Side-chain swaps in a minibinder against bacteriohemerythrin

A tryptophan offers its broad aromatic ring on the helical surface of bacteriohemerythrin from Fundidesulfovibrio, the target considered here. Alanines, glycines and leucines make up much of the surrounding site, along with a series of glutamates. The binder is a 71-residue helical minibinder. All structures and binding outcomes described here are computational estimates, and none has been measured.

The target sequence is: MEKDAPDWTPGLAMGDPDIDEQHRMLFQMIRELDARMAGGEHRQAVLDALQGMLAYAATHFEDEEVLMEDAGWEGLARHEGLHAEFLWRAGGYESRVREDSATASREVLDYLLRWLVEHIHVEDRSFFQRA

The starting binder sequence is: MEIDEERFRKFIARIALKVQKSYDPDIDEELLDAIEEFLEEYGDPPDDVFEIVADYLLRLARRRFRRALKQ

Modelled complex:
Amino acid sequence: MEKDAPDWTPGLAMGDPDIDEQHRMLFQMIRELDARMAGGEHRQAVLDALQGMLAYAATHFEDEEVLMEDAGWEGLARHEGLHAEFLWRAGGYESRVREDSATASREVLDYLLRWLVEHIHVEDRSFFQRA
Amino acid sequence: MEIDEERFRKFIARIALKVQKSYDPDIDEELLDAIEEFLEEYGDPPDDVFEIVADYLLRLARRRFRRALKQ
């Protein structure tokens, strides 16, 4: 359980204090979602946690996109597309969790963790650590 | 992965239909009018978008729309 729940590390820092705090909060929200699922929480409690995380992510994505737009970064349109696809796919899991099950909830957690780590490490980094 | 402009516009059209069904008075009326114009050109919105995702995608569409007007 603890071994499979990745956490924010200093190696993920982008150097913007607001963005870095938002990344930390996203990892914290995913860990909270994992704990609720492991504890056998009501389906509605899991859905509430998922919706809260998605609302925070949407705000976080907008903050990133504003920074990228203000910088005139050529990668902005592609980055917006990645953010939109994430929210679309994660939003689709809401209906699956509502209909079913621990299986659907586990699939959502796995997707969120893999996506978040890879997105920060590769995609956000290409903007924040550009020359 | 990239989202092309036509696919993105179809996405926004479906979202606008979902949002209009549960209309939120905080939505910018100018953006809503622009989305209605897009809806007349696209008629195949996605089936399973929930409100938080719809709100984000509408605000993104607004920013992209404004960006396109500057060009």

At the start, binder F11 rests on that tryptophan, target W88, but most contacts come from the binder's third helix. Its I52, V53, Y56, L57 and L60 lie against the target, while its R59, R63, R64 and R67 pair with target glutamates. Each candidate applies one or more swaps, chosen by a script, to the best design so far.

Under Y56R, predicted binding to the target is worse. Binder Y56 lies among target A58, F61, E65, A84 and L87 and hydrogen-bonds to E65, whereas the arginine variant cannot be placed reliably. Although arginine could complement the glutamate, it probably makes a poor substitute for an aromatic ring among the nonpolar side chains. The starting design is kept.

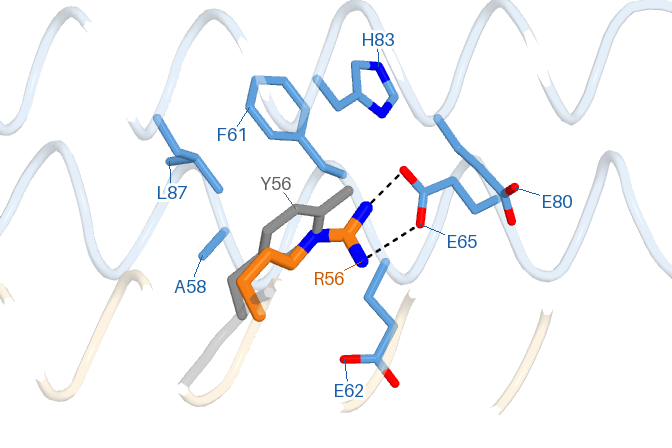
Y56R is shown with the old side chain in gray, the new one in orange and target residues, including F61, E65 and L87, in blue. The close-ups each come from a single predicted structure, whose polar contacts are dashed; the text follows the consensus of the predictions, so the two can differ.

The computed binding call for A13G is a gain, and the swap is carried forward. Neither residue at this first-helix position makes a steady target contact, but elsewhere binder V49 comes to rest on target G91. Removing the methyl group may let the helices settle differently, though the contacts do not establish this.

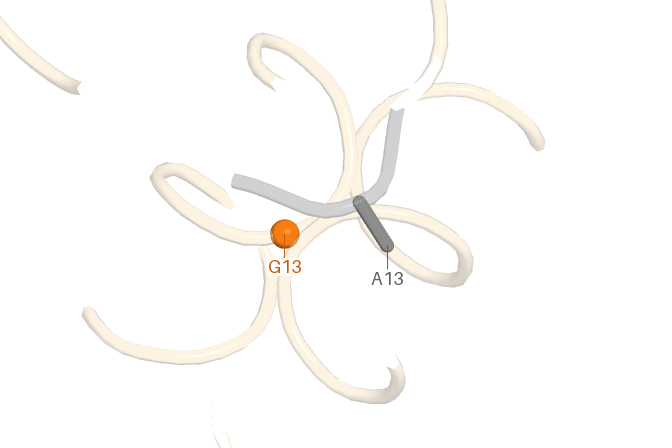
A13G is shown on the binder, with no target residue near enough to be drawn.

The I52M+R64K variant is expected to bind far more weakly than the best design so far and is discarded. Binder I52 had covered target Q51 and A55, while binder R64 had formed a salt bridge with target E80 and a hydrogen bond to the A77 backbone. No dependable pose remains. Methionine is more flexible than isoleucine, and lysine keeps the charge of arginine without its forked hydrogen-bonding group, so either swap could be responsible.

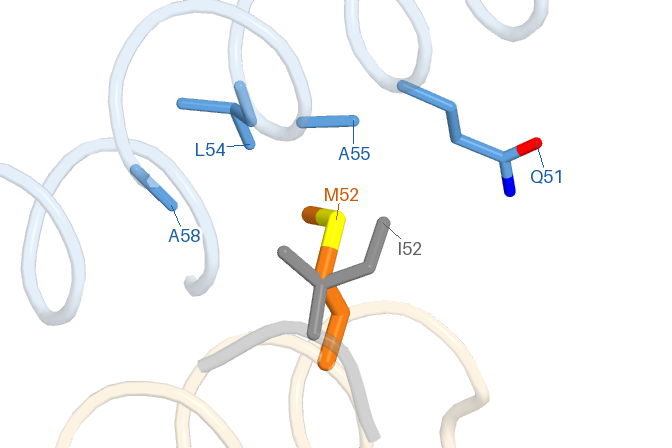
I52M is shown beside target Q51, L54, A55 and A58.

I3V+V49L on the binder sends predicted binding down, and neither swap is kept. Binder I3, in a loop, has no steady contact at this stage, whereas V49, in the third helix, fits against target L54, G91 and E94. The candidate finds no well-defined placement, perhaps because leucine is too long for that space, although its effect is not isolated.

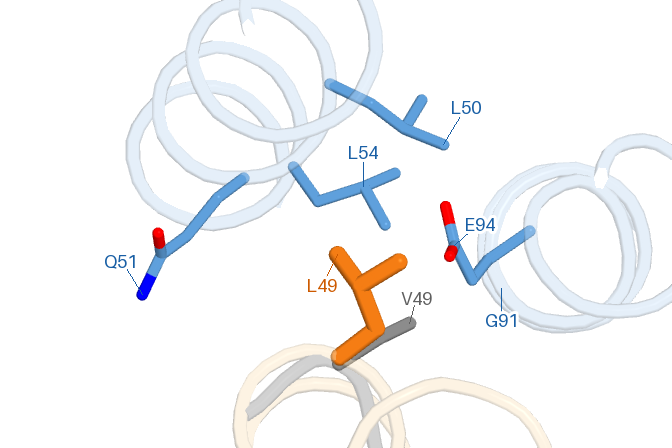
V49L is shown near target L54, G91 and E94.

With L57F+L60F, the modelled hold on the target loosens greatly, so both leucines stay. Binder L57 had rested on target A84 and binder L60 on target E80, and the variant has no convincing bound arrangement. The larger, rigid rings plausibly crowd the closely apposed helices.

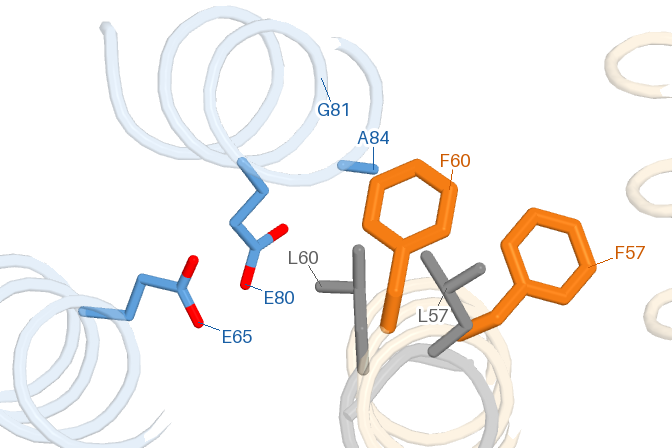
L57F and L60F are shown with target E65, E80, G81 and A84.

Under Y42N+R64L, binding is predicted to be worse, and the pair is dropped. Binder Y42, in the second helix, had only grazed target W88, while binder R64 had engaged target A77 and E80. The new pose is uncertain. Leucine can supply neither the salt bridge nor the side-chain hydrogen bond, which makes R64L the likelier cause.

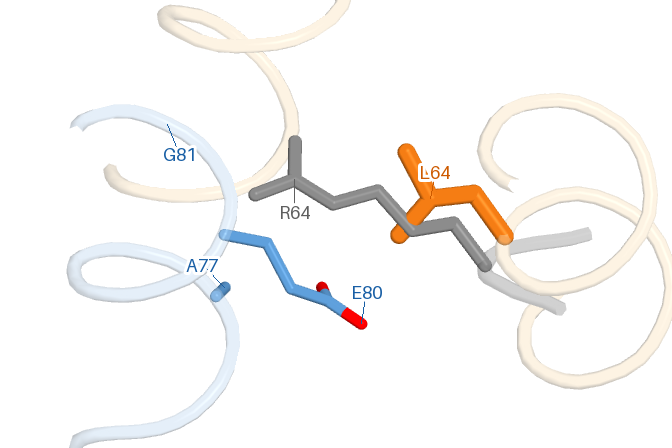
R64L is shown beside target A77, E80 and G81.

For A16I+V49T, the computed call is a gain, and both swaps are adopted. Binder A16 had no steady contact, but I16 reaches from the first helix to target A84, E85 and W88. Binder T49 preserves the packing of valine, which it resembles in shape, and adds hydrogen bonds to target E94 and the G91 backbone. The pose also shifts, bringing binder I12, Q20 and Y23 onto target W88, G81 and A77, respectively. Both swaps look useful, but their shares cannot be separated.

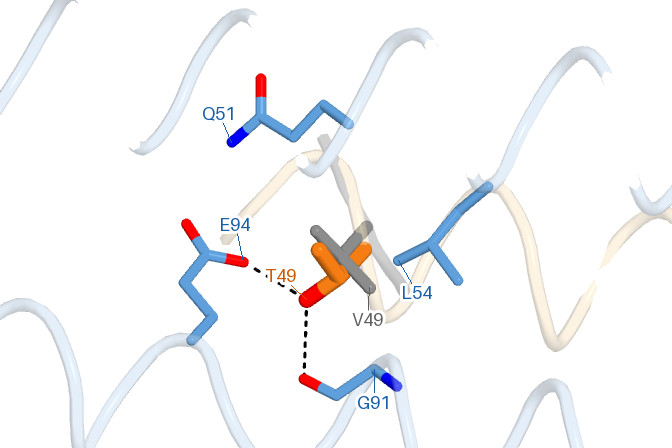
V49T is shown among target Q51, L54, G91 and E94.

The Y56F+R67D variant is predicted to bind much more weakly than the best design so far and is set aside. Phenylalanine lacks the hydroxyl through which binder Y56 bonds to target E65. Aspartate puts a negative charge where binder R67 had paired with target E69 and E80. No reliable complex emerges, and charge repulsion is a reasonable explanation, possibly compounded by the missing hydrogen bond.

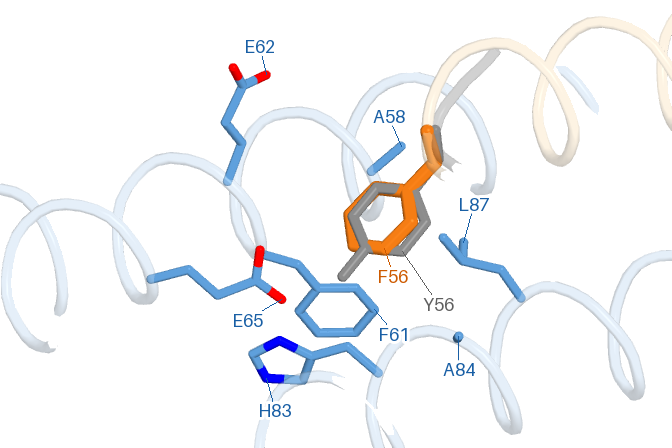
Y56F is shown with target residues including A58, E65, A84 and L87.

I16R+R67Q on the binder brings computed binding sharply down, and the candidate is rejected. The first swap puts a charge where binder I16 had lain against target A84, E85 and W88. The second removes the charge that had attracted target E69 and E80. Either mismatch could explain why the binder has no settled pose.

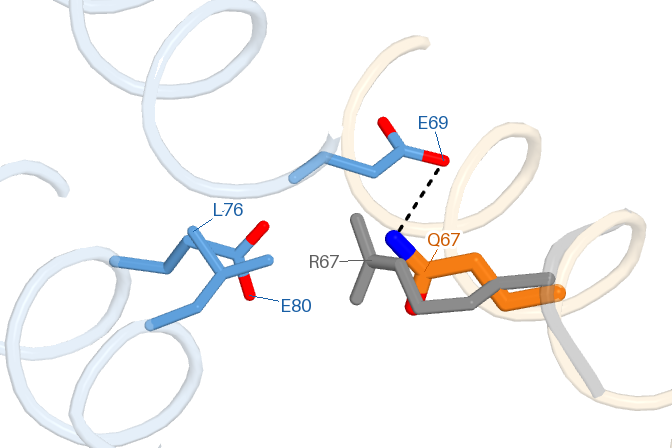
R67Q is shown near target E69, L76 and E80.

With R9N+Y23I+I52R+L60I, the predicted hold loosens markedly, and none of the swaps is retained. Beforehand, binder R9 touches target W88, binder Y23 bonds to the backbone of target A77, and binder L60 meets target E80. Binder I52 covers target Q51, L54 and A55, a largely nonpolar patch that probably suits arginine poorly. With so many changes and no trustworthy pose, the cause remains open.

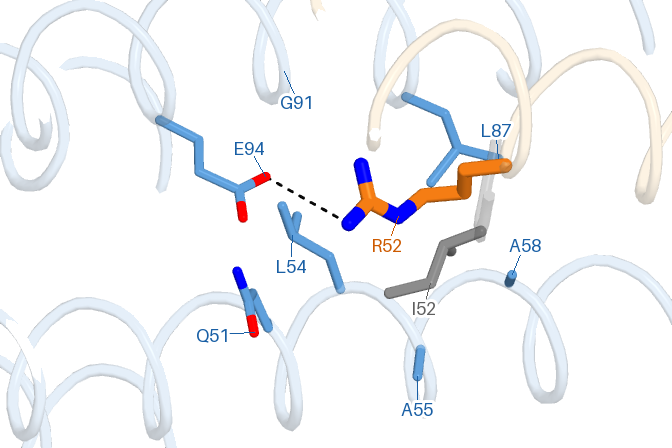
I52R is shown with target residues including Q51, L54, A55 and A58.

Under D47S+F50L, modelled binding is better, and this becomes the best design so far. Binder D47, in a loop, had held its negative charge close to target E94, and S47 hydrogen-bonds to that glutamate instead. Binder position 50 has no steady contact before or after. Trading repulsion for a hydrogen bond is the more evident explanation, even though binder E5 now brings its own negative charge near target E94.

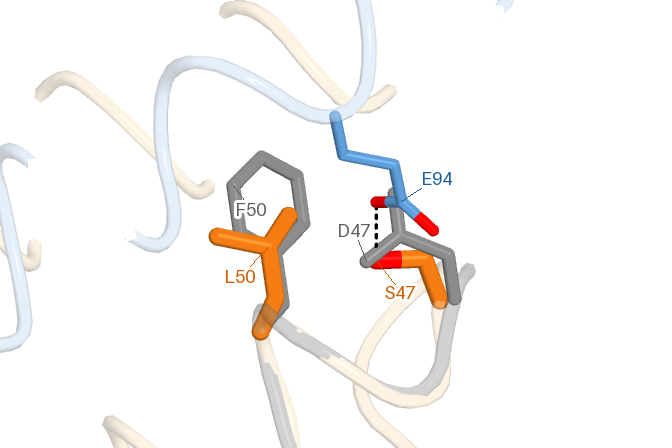
D47S and F50L are shown with target E94.

The binding call for I27A+D48N is a predicted gain, and both swaps are kept. Binder position 27, in the second helix, makes no steady contact in either form, and N48 lies against target Q51 as D48 did. Binder E5 is no longer close to target E94, and binder Y23 loses its packing on target A77. Shedding a negative charge may help against this acidic surface, but the contacts give no clear answer.

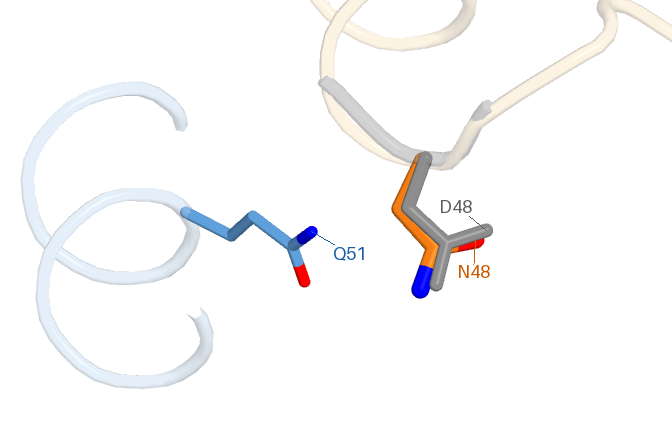
D48N is shown beside target Q51.

The I12L variant is expected to bind more strongly than the best design so far and replaces it. Binder L12 only brushes target W88, against which I12 had packed. However, binder R9 gains packing and a backbone hydrogen bond with that tryptophan, and binder Y23 returns to target A77. Leucine, which generally suits helices better than isoleucine, may help by letting its neighbours seat more favorably.

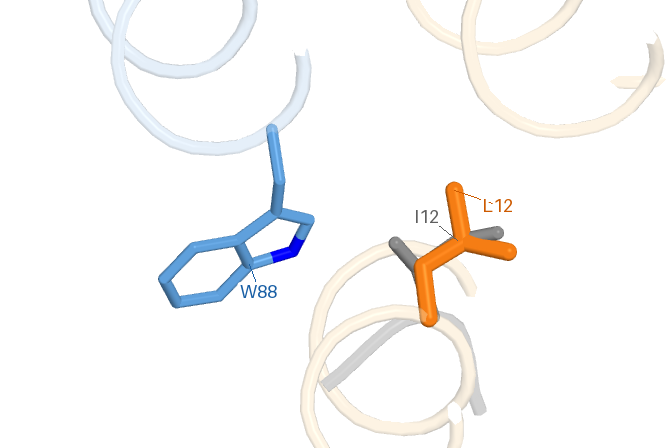
I12L is shown next to target W88.

R9H+K10D+D24T+K70R on the binder moves predicted binding up, and the whole set is carried forward. Binder H9 keeps the contacts of arginine with target W88, adds hydrogen bonding to that residue and also lies against target G92. Binder R70 forms a salt bridge with target E69, where K70 had no steady partner. Binder positions 10 and 24 remain without steady contacts, so H9 and R70 are the likelier contributors, though neither is tested alone.

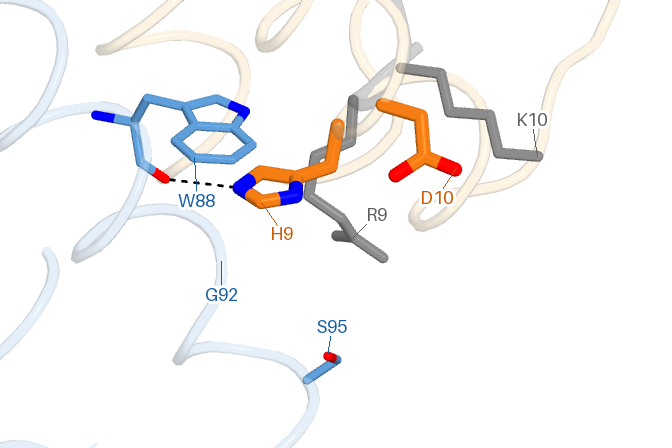
R9H and K10D are shown with target W88, G92 and S95.

With E5Q+L12I+V19I+T49D, the computed hold loosens, and the swaps are not taken up. Binder D49 loses the hydrogen bonds of threonine to target G91 and E94 and sets a like charge beside that glutamate. Binder Q5 gives up a salt bridge that E5 by now makes with target R98, and merely skims target S95. Binder I12 packs against target W88 again, undoing an earlier favorable swap, while binder position 19 stays in light contact only. Binder V53 also loses touch with target W88. The aspartate is a plausible cause, but one of several.

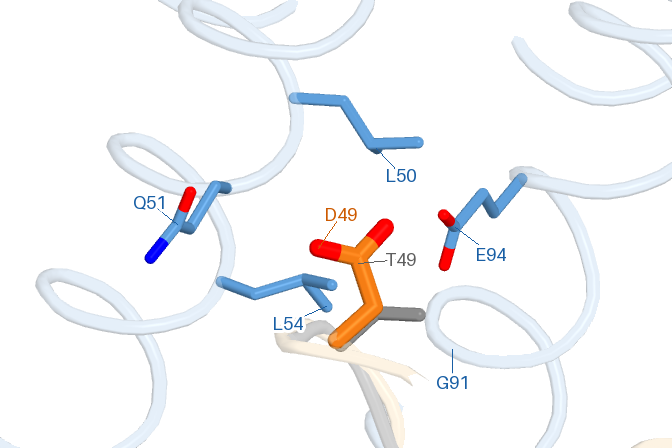
T49D is shown among target L50, Q51, L54, G91 and E94.

Under E5S+R59K, predicted binding is essentially unaffected, so the best design so far stands. Binder K59 keeps the salt bridge to target E62 without the packing of arginine, and binder S5 loses the link to target R98. Elsewhere, binder Y56 gains contact with target H83, while binder N48 and T49 lose some contacts around target Q51 and L54. Unless these changes offset each other, a positive charge seems sufficient at position 59 and the bridge from position 5 dispensable.

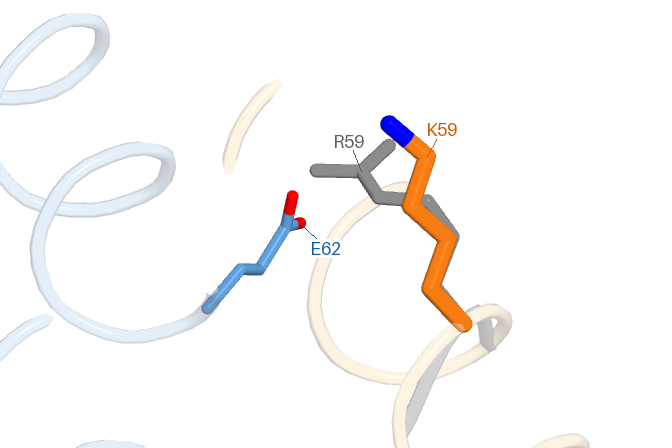
R59K is shown beside target E62.

The computed call for V19A+Y56F+L57V+R63T is a large loss, and the candidate is discarded. Binder V19 and L57 had touched the target only lightly, but binder Y56 had hydrogen-bonded to target E65, and binder R63 had formed salt bridges with target E62 and E65. The variant cannot be positioned with confidence. Stripping these polar partners from E65 may be what matters most.

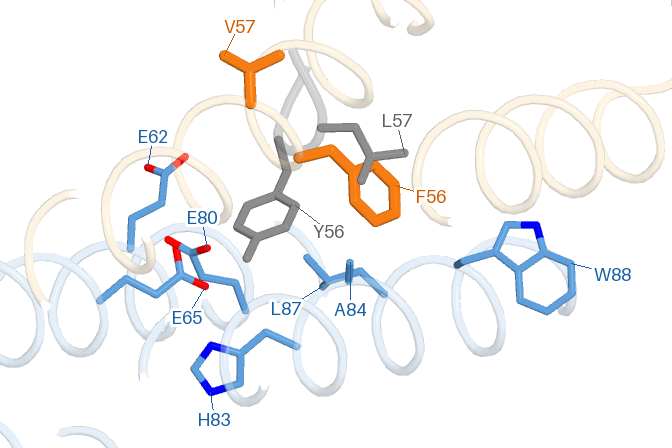
Y56F and L57V are shown with the variant laid onto the earlier design's pose, near target E65, A84, L87 and W88.

The L60F+R70A variant is predicted to bind far more weakly than the best design so far and is not kept. Binder F60 still lies against target E80, while binder A70 loses the salt bridge to target E69. That loss hardly explains the size of the drop, since earlier designs lacked the bridge too. Phenylalanine at position 60 also featured in an earlier large loss, which suggests a poor fit without proving it.

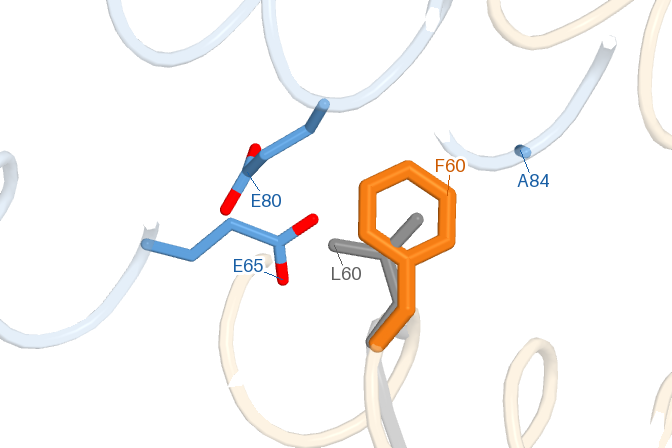
L60F is shown near target E65, E80 and A84.

The best design overall carries R9H+K10D+I12L+A13G+A16I+D24T+I27A+D47S+D48N+V49T+F50L+K70R. It is predicted to bind far better than the starting design, and its interface is modelled with confidence.

Its sequence is: MEIDEERFHDFLGRIILKVQKSYTPDADEELLDAIEEFLEEYGDPPSNTLEIVADYLLRLARRRFRRALRQ

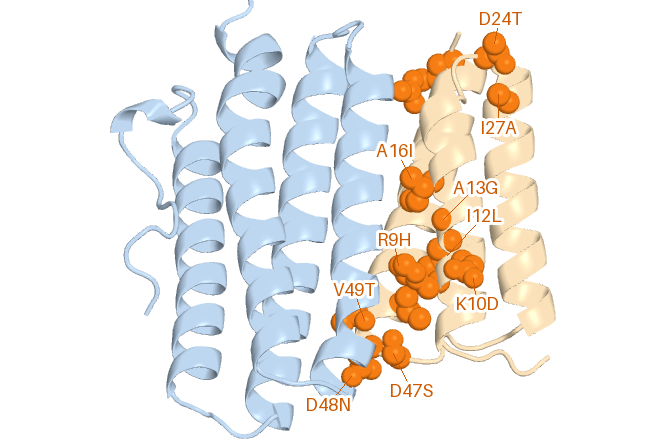
The whole final complex is shown with the target in pale blue, the binder in pale orange and the side chains that differ from the start as orange spheres.

Against this target, the predictions favor a third helix that presents positive side chains at binder positions 59, 63, 64, 67 and 70 to target E62, E65, E69 and E80. Arginine serves at all of them, and lysine appears tolerable at 59. The same helix does best with tyrosine at 56, combining ring packing with a hydrogen bond to target E65, and with moderately sized aliphatic residues at 52, 53, 57 and 60. Near target Q51, G91 and E94, the favored binder residues are neutral and polar, namely S47, N48 and T49. Around target W88, they are histidine at binder position 9 and isoleucine at 16, supported, apparently indirectly, by L12 and G13.

The predictions argue against acidic residues at binder positions 47, 49 and 67, which face target glutamates, and against arginine at the packing positions 16, 52 and 56. They also disfavor phenylalanine at 56, 57 and 60 and the replacement of binder R63, R64 or R67. Of these warnings, only the one against Y56R rests on an isolated swap, and the others are inferred from swaps made together.